Scientist: The target is Replicase, from Lactobacillales, possibly just one domain: MKVIYKGRGQGKTYDMIKLASENKGYILCSTFQQAQHIYDLSKDMGLSIHFPITYSDLPLTKRQRIDSILIDNAEDFIEKSVGKNVSAISITDKEG

The starting antibody Fv is: VH: QITLKESGPTLVKPTQTLTLTCTVSGFSLTENNVHWIRQPPGKALEWLGVIRYDGLVTYNAAFMSRLTITKDNSKNQVVLTMNNMDPVDTATYYCARQEGILYEFDYWGQGTLVTVSS VL: DIQMTQSPSSLSASVGDRVTITCKASQDILTYVAWYQQKPGKAPKLLIYDADIRETGVPDRFSGSGYGTDFTFTISSLQPEDIATYFCQQGHSRRVTFGQGTKLEIK

Backbone model:
């Protein structure tokens, strides 16, 4: 799993679009309006991505061929899923 | 068994408003998207719009000034309203189901022919 | 909007022939192509989605392929019941467009 750890406004969405285009993954984001924004930005960048999926599209069904998910603003997704502030997460570094 | 059925008037005069109801069975409108598509006689299909499971609506830009799509989840009904009908709007109108995130239509209604003439 | 240009507009072939229909998208749509069969007086029937996945119950003589802008629909051995109009459709932009259709007739 790749982790992009940067401050807000440091181009994380640009990096996610580039990565999604390279690995043919789906970006998961919070709202349809954000999905539309990311899709439009990808066109301005000259990159082809899947139209992003949103929290309300979950859970995904068996009909979709999805090999890879890229979670934009993962902390927001985790906190929304839990419904409370999350003070820490742990991630196993398999690259080592 | 999954079904969709279009109902409403089959003859409309120019300038009048068309209202069509799609009654669905065998799936929930809170978990599936429903699209409206029309086909003028002998011509290609034209997508009109979609109402999503979460209630968000997207319209074909060519029609959006005249279209309204609404739904009643508890009545299993999706309603298309199209203002200011013209003879060029004569077509068979279909509602169709989309399950999941791919915009493809696995179940269609039988369609209803709407004729717009004086 | 993304234009889907379908060719040929009509096609005549014999039973047992291999039939090929193409669609070209005006921009890269990855694999977001579906193919439909429509018989006179009936609603379209989904045959292929996501470029190459056959819908449940669709005979294996029907197939799809392609990625990006150029897509192909194939009937490997034409049967008499395959007389219909065939349409491609894109859903990549979340604003659906259809190809103009290909009328398929048996010689």
């Amino acid at each position: 799993m790749k982790v992009i750890y940067k401050g807000r406004g440091q181009g994380k969405t640009y990096d996610m679009i580039k990565l999604a285009s390279e690995n043919k993954g789906y970006i998961l984001c919070s709202t349809f309006q954000q999905a539309q924004h990311i899709y439009d930005l990808s066109k301005d960048m000259g990159l082809s991505i899947h139209f992003p999926i949103t929290y309300s599209d979950l859970p995904l069904t068996k009909r979709q061929r999805i090999d890879s998910i890229l979670i934009d603003n993962a902390e927001d997704f985790i906190e929304k899923s839990v419904g409370k502030n999350v003070s820490a997460i742990s991630i196993t570094d398999k690259e080592g | 068994q999954i079904t969709l059925k279009e109902s409403g008037p089959t003859l409309v005069k120019p300038t009048q408003t068309l209202t069509l109801t799609c009654t669905v069975s065998g799936f929930s409108l809170t978990e599936n998207n429903v699209h409206w598509i029309r086909q003028p006689p002998g011509k290609a299909l034209e997508w009109l719009g979609v109402i999503r499971y979460d209630g968000l609506v997207t319209y074909n830009a060519a029609f959006m000034s005249r279209l309204t799509i609404t739904k009643d989840n508890s009545k299993n009904q999706v309603v298309l309203t199209m203002n200011n009908m013209d003879p060029v709007d004569t077509a068979t109108y279909y509602c169709a189901r989309q399950e999941g995130i791919l915009y493809e239509f696995d179940y269609w209604g039988q369609g209803t022919l709407v004729t717009v003439s004086s | 909007d993304i234009q889907m240009t379908q060719s040929p507009s009509s096609l005549s072939a014999s039973v047992g022939d291999r039939v090929t229909i193409t669609c070209k998208a005006s921009q890269d749509i990855l694999t977001y192509v579906a193919w439909y069969q429509q018989k006179p007086g009936k609603a379209p029937k989904l045959l292929i989605y996501d470029a190459d996945i056959r819908e449940t119950g669709v005979p294996d003589r029907f197939s799809g392929s392609g990625y990006g802008t150029d897509f192909t629909f194939t009937i490997s051995s034409l049967q008499p019941e395959d007389i219909a109009t065939y349409f491609c459709q894109q859903g990549h932009s979340r604003r659906v467009t259809f190809g103009q259709g290909t009328k398929l007739e048996i010689k």

Colleague: Every structure and effect here comes from computational prediction, not measurement.

Scientist: Take H:p.Arg52Met, numbering each chain sequentially, with H: for heavy, L: for light and no prefix for the target. In CDR-H2, H:Arg52 lies against Phe32 and forms a salt bridge with Asp57. Verdict?

Colleague: Strongly detrimental, by prediction. The mutant cannot be placed reliably on the target. Methionine has no charge to pair with Asp57, and this interface may have too little nearby support to spare that pairing.

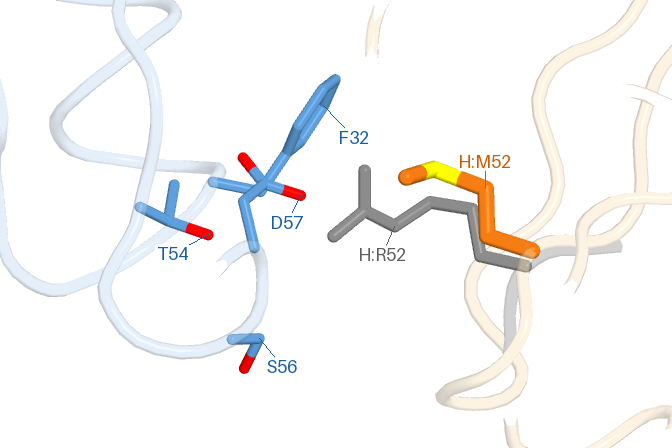
H:p.Arg52Met beside Phe32, Ser56 and Asp57, with the old side chain gray, the new one orange and target residues blue. The close-ups each come from a single predicted structure, whose polar contacts are dashed; the text counts only contacts that most of the models share.

Scientist: H:Asp106 in CDR-H3 only grazes Arg63. What does H:p.Asp106Tyr do to affinity?

Colleague: Predicted affinity decreases, and no dependable binding arrangement emerges. A negative charge near Arg63 may help even with little contact, or the ring may disturb the loop.

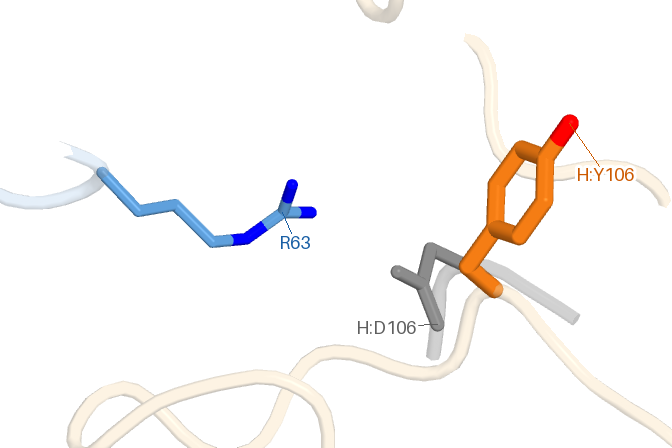
H:p.Asp106Tyr near the target's Arg63.

Scientist: L:Ile53 in CDR-L2 rests on Arg65. With L:p.Ile53Gln, does the binder hold on any differently?

Colleague: Not really; the modelled hold is about the same. Glutamine also rests on Arg65, so this contact apparently does not require a purely hydrophobic residue. The starting design remains the incumbent.

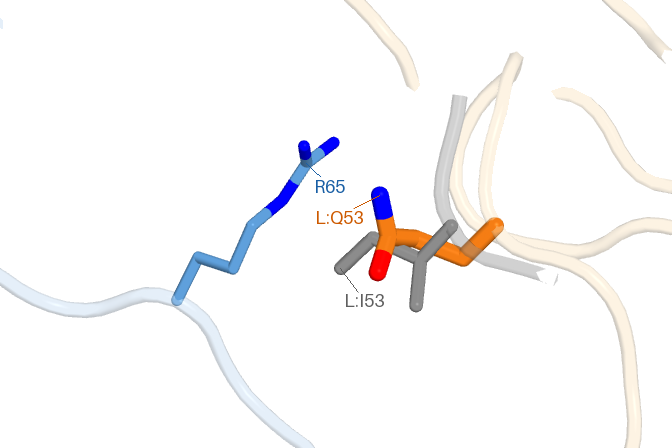
L:p.Ile53Gln beside the target's Arg65.

Scientist: L:Arg94 in CDR-L3 lies against Phe51. Verdict on L:p.Arg94Tyr?

Colleague: Predicted to be strongly detrimental. The complex is too uncertain to show new contacts, but a rigid ring may not fit where arginine's flexible chain does.

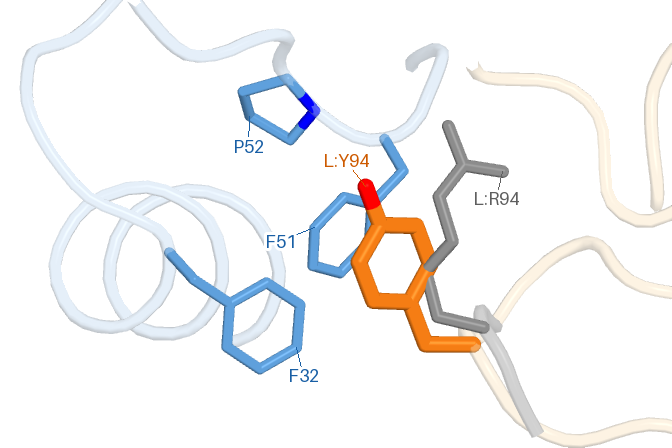
L:p.Arg94Tyr with the target's Phe32, Phe51 and Pro52.

Scientist: Its neighbour L:Ser93 touches Tyr39. How does L:p.Ser93Trp affect affinity?

Colleague: Computed affinity falls sharply, with no trustworthy placement of the binder. Tryptophan is probably too large for the space beside Tyr39.

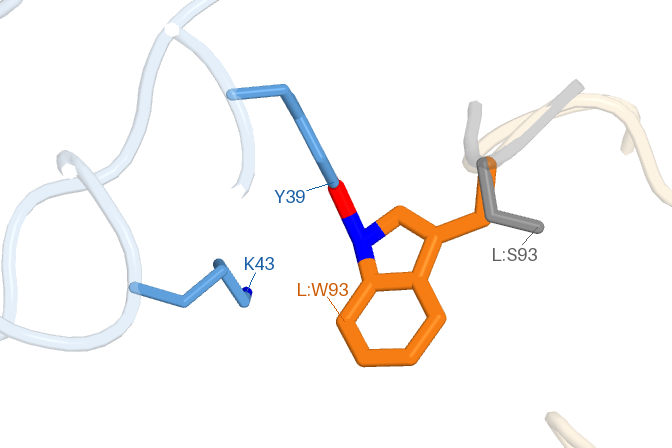
L:p.Ser93Trp with the target's Tyr39 and Lys43.

Scientist: H:Tyr53 in CDR-H2 sits against Ser56 and hydrogen-bonds to both Ser56 and Asp57, including their backbones. Does H:p.Tyr53Phe change the hold?

Colleague: Not appreciably in the prediction, so the incumbent stays. Phenylalanine keeps the Ser56 contact but loses the hydrogen bonds, suggesting that they bring little net benefit.

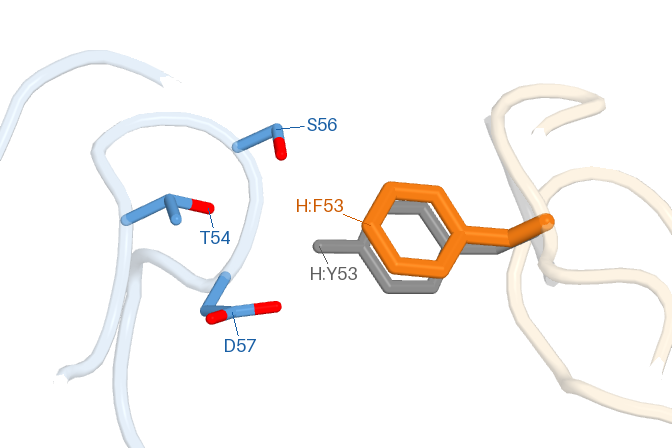
H:p.Tyr53Phe with the target's Thr54, Ser56 and Asp57.

Scientist: And the verdict on H:p.Tyr53Lys, replacing that same tyrosine at Ser56 and Asp57?

Colleague: Beneficial, by prediction, and this mutant becomes the incumbent. Lysine hydrogen-bonds to the Ser56 backbone and lies against Asp57, while H:Asp54 now touches and hydrogen-bonds to Ser56. Since removing the hydroxyl alone changes little, the gain may come from flexibility or from positive charge near Asp57, although the lysine shows no salt bridge.

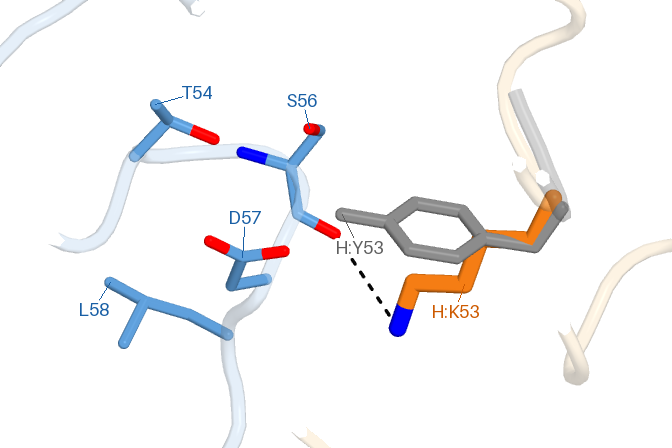
H:p.Tyr53Lys with the target's Ser56, Asp57 and Leu58.

Scientist: H:Thr58, also in CDR-H2, hardly reaches Phe32. Evaluate the effect of H:p.Thr58Leu.

Colleague: Predicted affinity increases, and the substitution joins H:Lys53 in the incumbent. Leucine settles against Phe32, and L:Arg95 gains a hydrogen bond to Gln36. The longer hydrophobic side chain probably covers more of the aromatic ring.

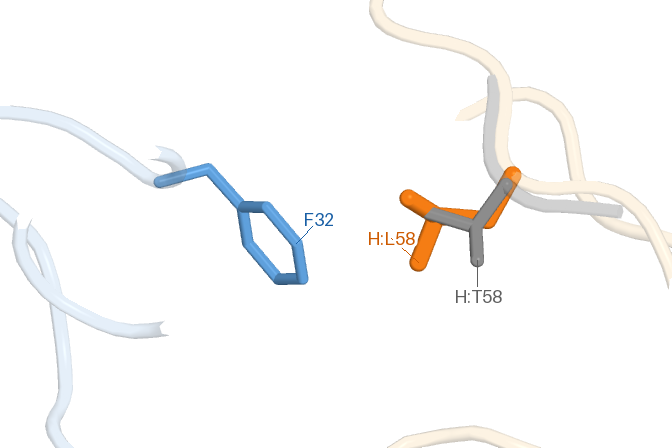
H:p.Thr58Leu beside the target's Phe32.

Scientist: H:Leu102 in CDR-H3 brushes Tyr26, Arg63 and Gln64. If we swap in H:p.Leu102His, is the hold any different?

Colleague: Yes, it is predicted to weaken. Histidine hydrogen-bonds to Tyr26, but L:Tyr32 loses its own bond there, the salt bridge from H:Glu104 to Arg63 disappears, and L:Asp28 no longer nestles against Ser48. The new bond seems to cost more in its surroundings than it supplies.

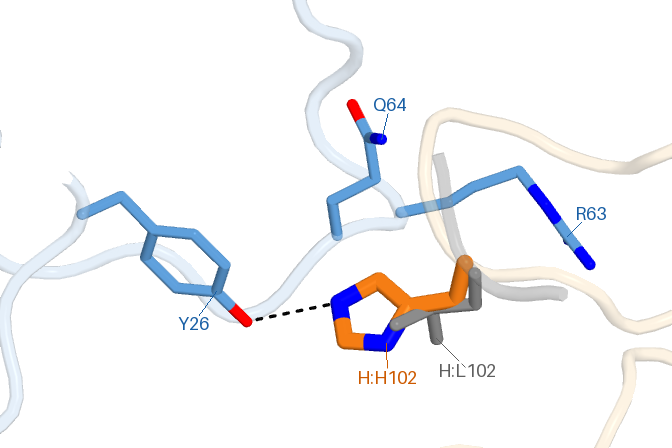
H:p.Leu102His with the target's Tyr26, Arg63 and Gln64.

Scientist: L:Leu30 in CDR-L1 contacts Ile49 and His50. Verdict on L:p.Leu30Phe?

Colleague: Neutral as modelled, and not carried forward. Phenylalanine also reaches Ser48, L:Tyr32 leans onto Tyr26, and L:His92 meets His50 but loses its hydrogen bond to the Ile49 backbone. These changes may cancel out.

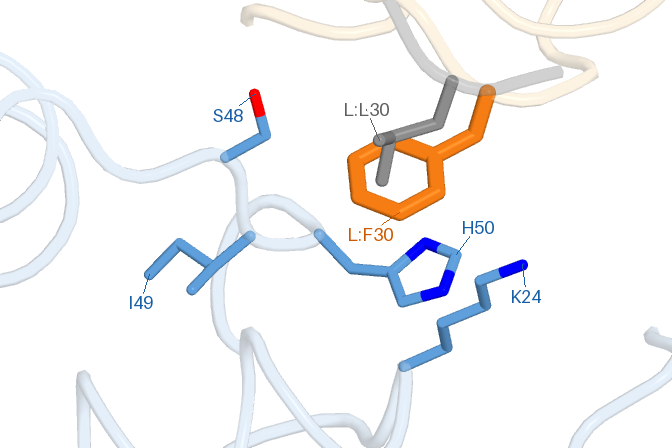
L:p.Leu30Phe with the target's Ser48, Ile49 and His50.

Scientist: In this incumbent, H:Arg52 touches Phe32, pairs with Asp57 and hydrogen-bonds to Ser56. What does H:p.Arg52Met do to affinity here?

Colleague: There is no discernible effect on predicted affinity, and arginine stays. Methionine keeps only the Phe32 contact, yet the large penalty seen in the starting design is gone. Perhaps H:Lys53 and H:Leu58 now secure the loop well enough, though their shares cannot be separated.

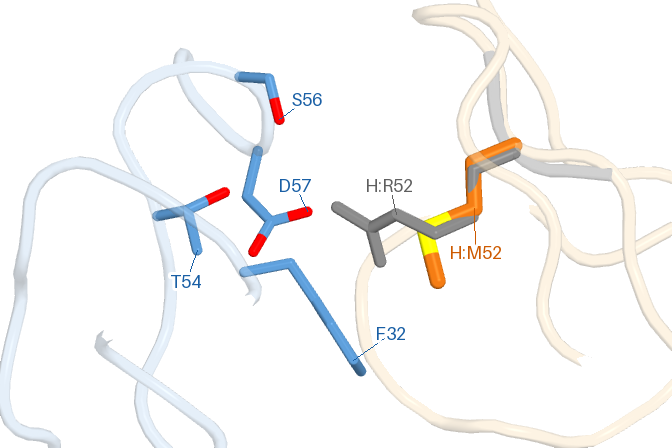
H:p.Arg52Met with the target's Phe32, Ser56 and Asp57.

Scientist: L:Arg95 in CDR-L3 hydrogen-bonds to Gln36. Does the binder hold differently with L:p.Arg95Asn?

Colleague: Yes, the computed hold loosens. Asparagine makes no consistent target contact, and L:Asp28 loses its close fit against Ser48. The side chain may be too short, although the lost charge could also matter.

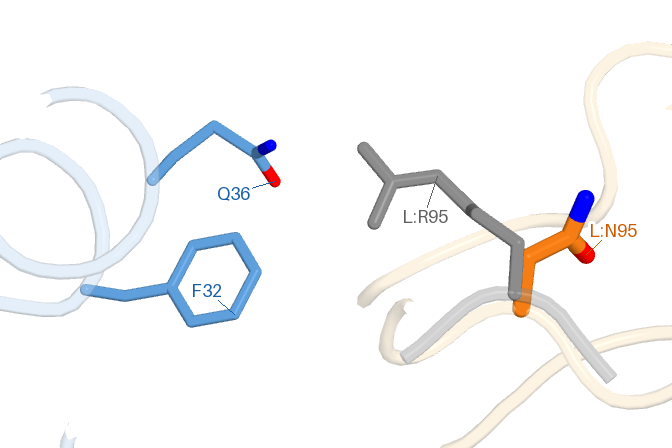
L:p.Arg95Asn with the target's Phe32 and Gln36.

Scientist: L:Tyr32 in CDR-L1 hydrogen-bonds to Tyr26 and His50 and rests against the latter. Verdict on L:p.Tyr32Glu?

Colleague: Predicted to be beneficial, so it enters the incumbent. Glutamate keeps both interactions with His50 but drops the Tyr26 bond, and framework residue L:Tyr67 now meets Lys24. The bonds from L:His92 to the Ile49 backbone and from L:Arg95 to Gln36 are lost. A carboxylate may suit His50 better, but the contacts alone do not explain the gain.

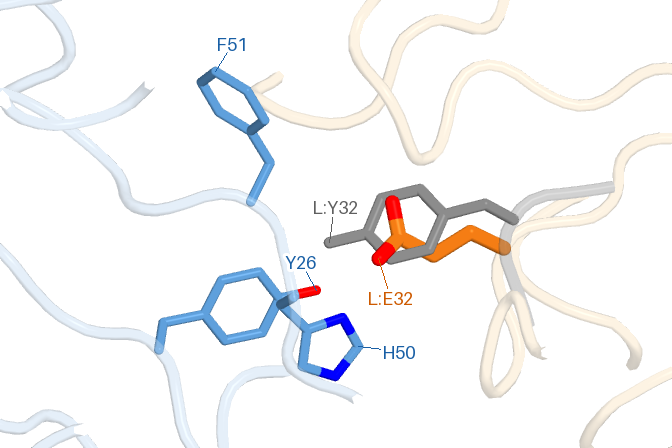
L:p.Tyr32Glu with the target's Tyr26, His50 and Phe51.

Scientist: H:Leu56 in CDR-H2 presses against Phe32. Evaluate H:p.Leu56Met.

Colleague: Expected affinity is about unchanged, so leucine stays. Methionine covers Phe32 too, apparently serving equally well. L:Arg95 regains its Gln36 bond without evident benefit, so that bond alone may not explain why asparagine fares worse there.

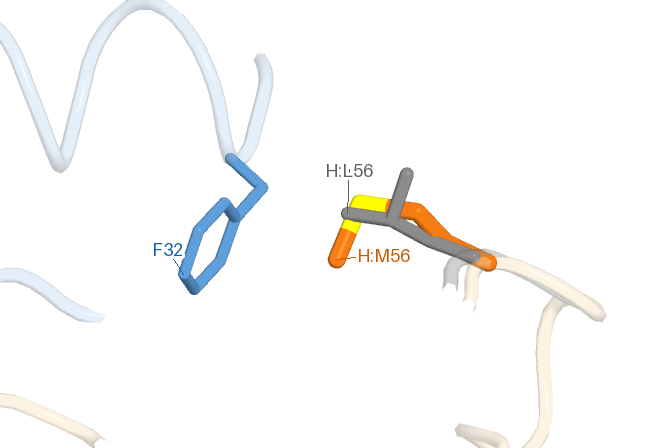
H:p.Leu56Met beside the target's Phe32.

Scientist: H:Lys53 now lies against Asp57 and hydrogen-bonds to the backbones of Ser56 and Asp57. Does H:p.Lys53Arg alter the hold?

Colleague: Not really, by prediction, and lysine stays. Arginine keeps only the Ser56 backbone bond, while L:Arg95 bonds to Gln36 and H:Glu99 stops resting on Thr61. Either long, positive side chain seems acceptable.

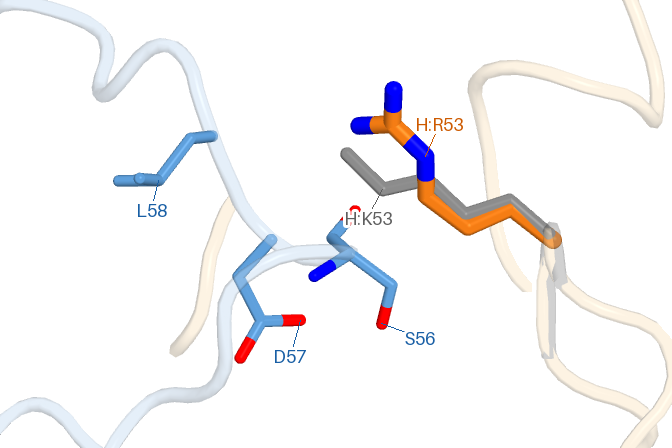
H:p.Lys53Arg with the target's Ser56, Asp57 and Leu58.

Scientist: H:Glu104 in CDR-H3 forms a salt bridge with Arg63. Verdict on H:p.Glu104Asp?

Colleague: Neutral in the prediction, leaving the incumbent in place. Aspartate keeps the bridge, suggesting that the pairing tolerates a shorter acid.

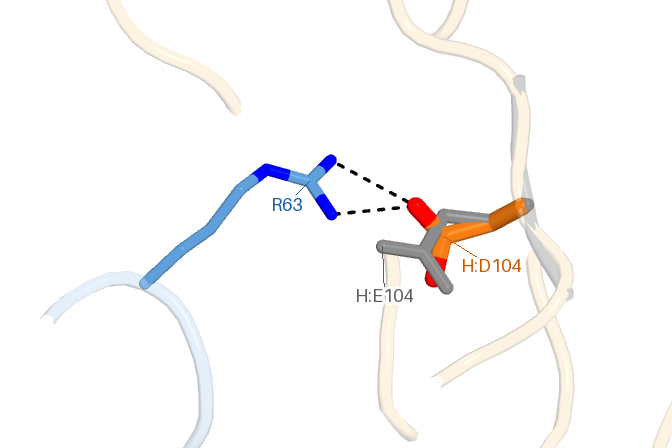
H:p.Glu104Asp beside the target's Arg63.

Scientist: Which design ranks best overall?

Colleague: H:p.Tyr53Lys + H:p.Thr58Leu + L:p.Tyr32Glu, which ranks far above the start and has a confidently predicted interface: VH: QITLKESGPTLVKPTQTLTLTCTVSGFSLTENNVHWIRQPPGKALEWLGVIRKDGLVLYNAAFMSRLTITKDNSKNQVVLTMNNMDPVDTATYYCARQEGILYEFDYWGQGTLVTVSS VL: DIQMTQSPSSLSASVGDRVTITCKASQDILTEVAWYQQKPGKAPKLLIYDADIRETGVPDRFSGSGYGTDFTFTISSLQPEDIATYFCQQGHSRRVTFGQGTKLEIK

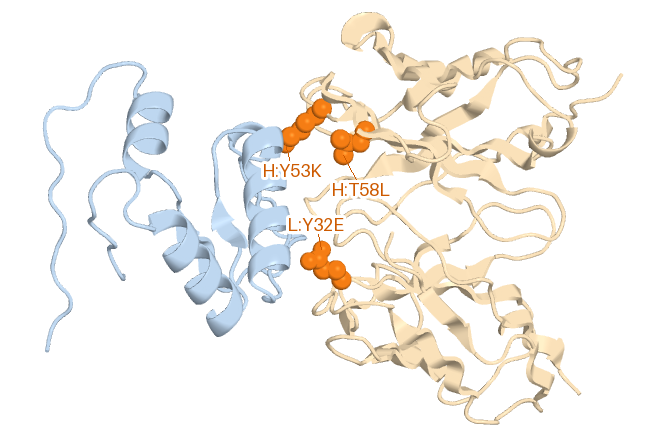
The final complex, with the target pale blue, the binder pale orange and side chains that differ from the start as orange spheres.

Scientist: What does this target want from a binder?

Colleague: The predictions favor hydrophobic cover for Phe32, from H:Leu58 and from H:Leu56 or a methionine in its place. Near Ser56 and Asp57 they favor a long, positive residue such as H:Lys53, alongside H:Arg52, whose importance depends on the surrounding sequence. H:Ile101 supplies a hydrophobic contact spanning Tyr26, Ile53, Asp57 and Gln64.

The modelled interface meets the target's arginines with acids: H:Glu104 and L:Glu55 for Arg63, and L:Asp50 and L:Asp52 for Arg65. At His50, L:Glu32 is favored over tyrosine.

The predictions argue against tryptophan for the small L:Ser93, tyrosine for L:Arg94 or H:Asp106, histidine for H:Leu102, and asparagine for L:Arg95. They favor side chains that suit their neighbours, since an extra hydrogen bond alone does not assure a gain.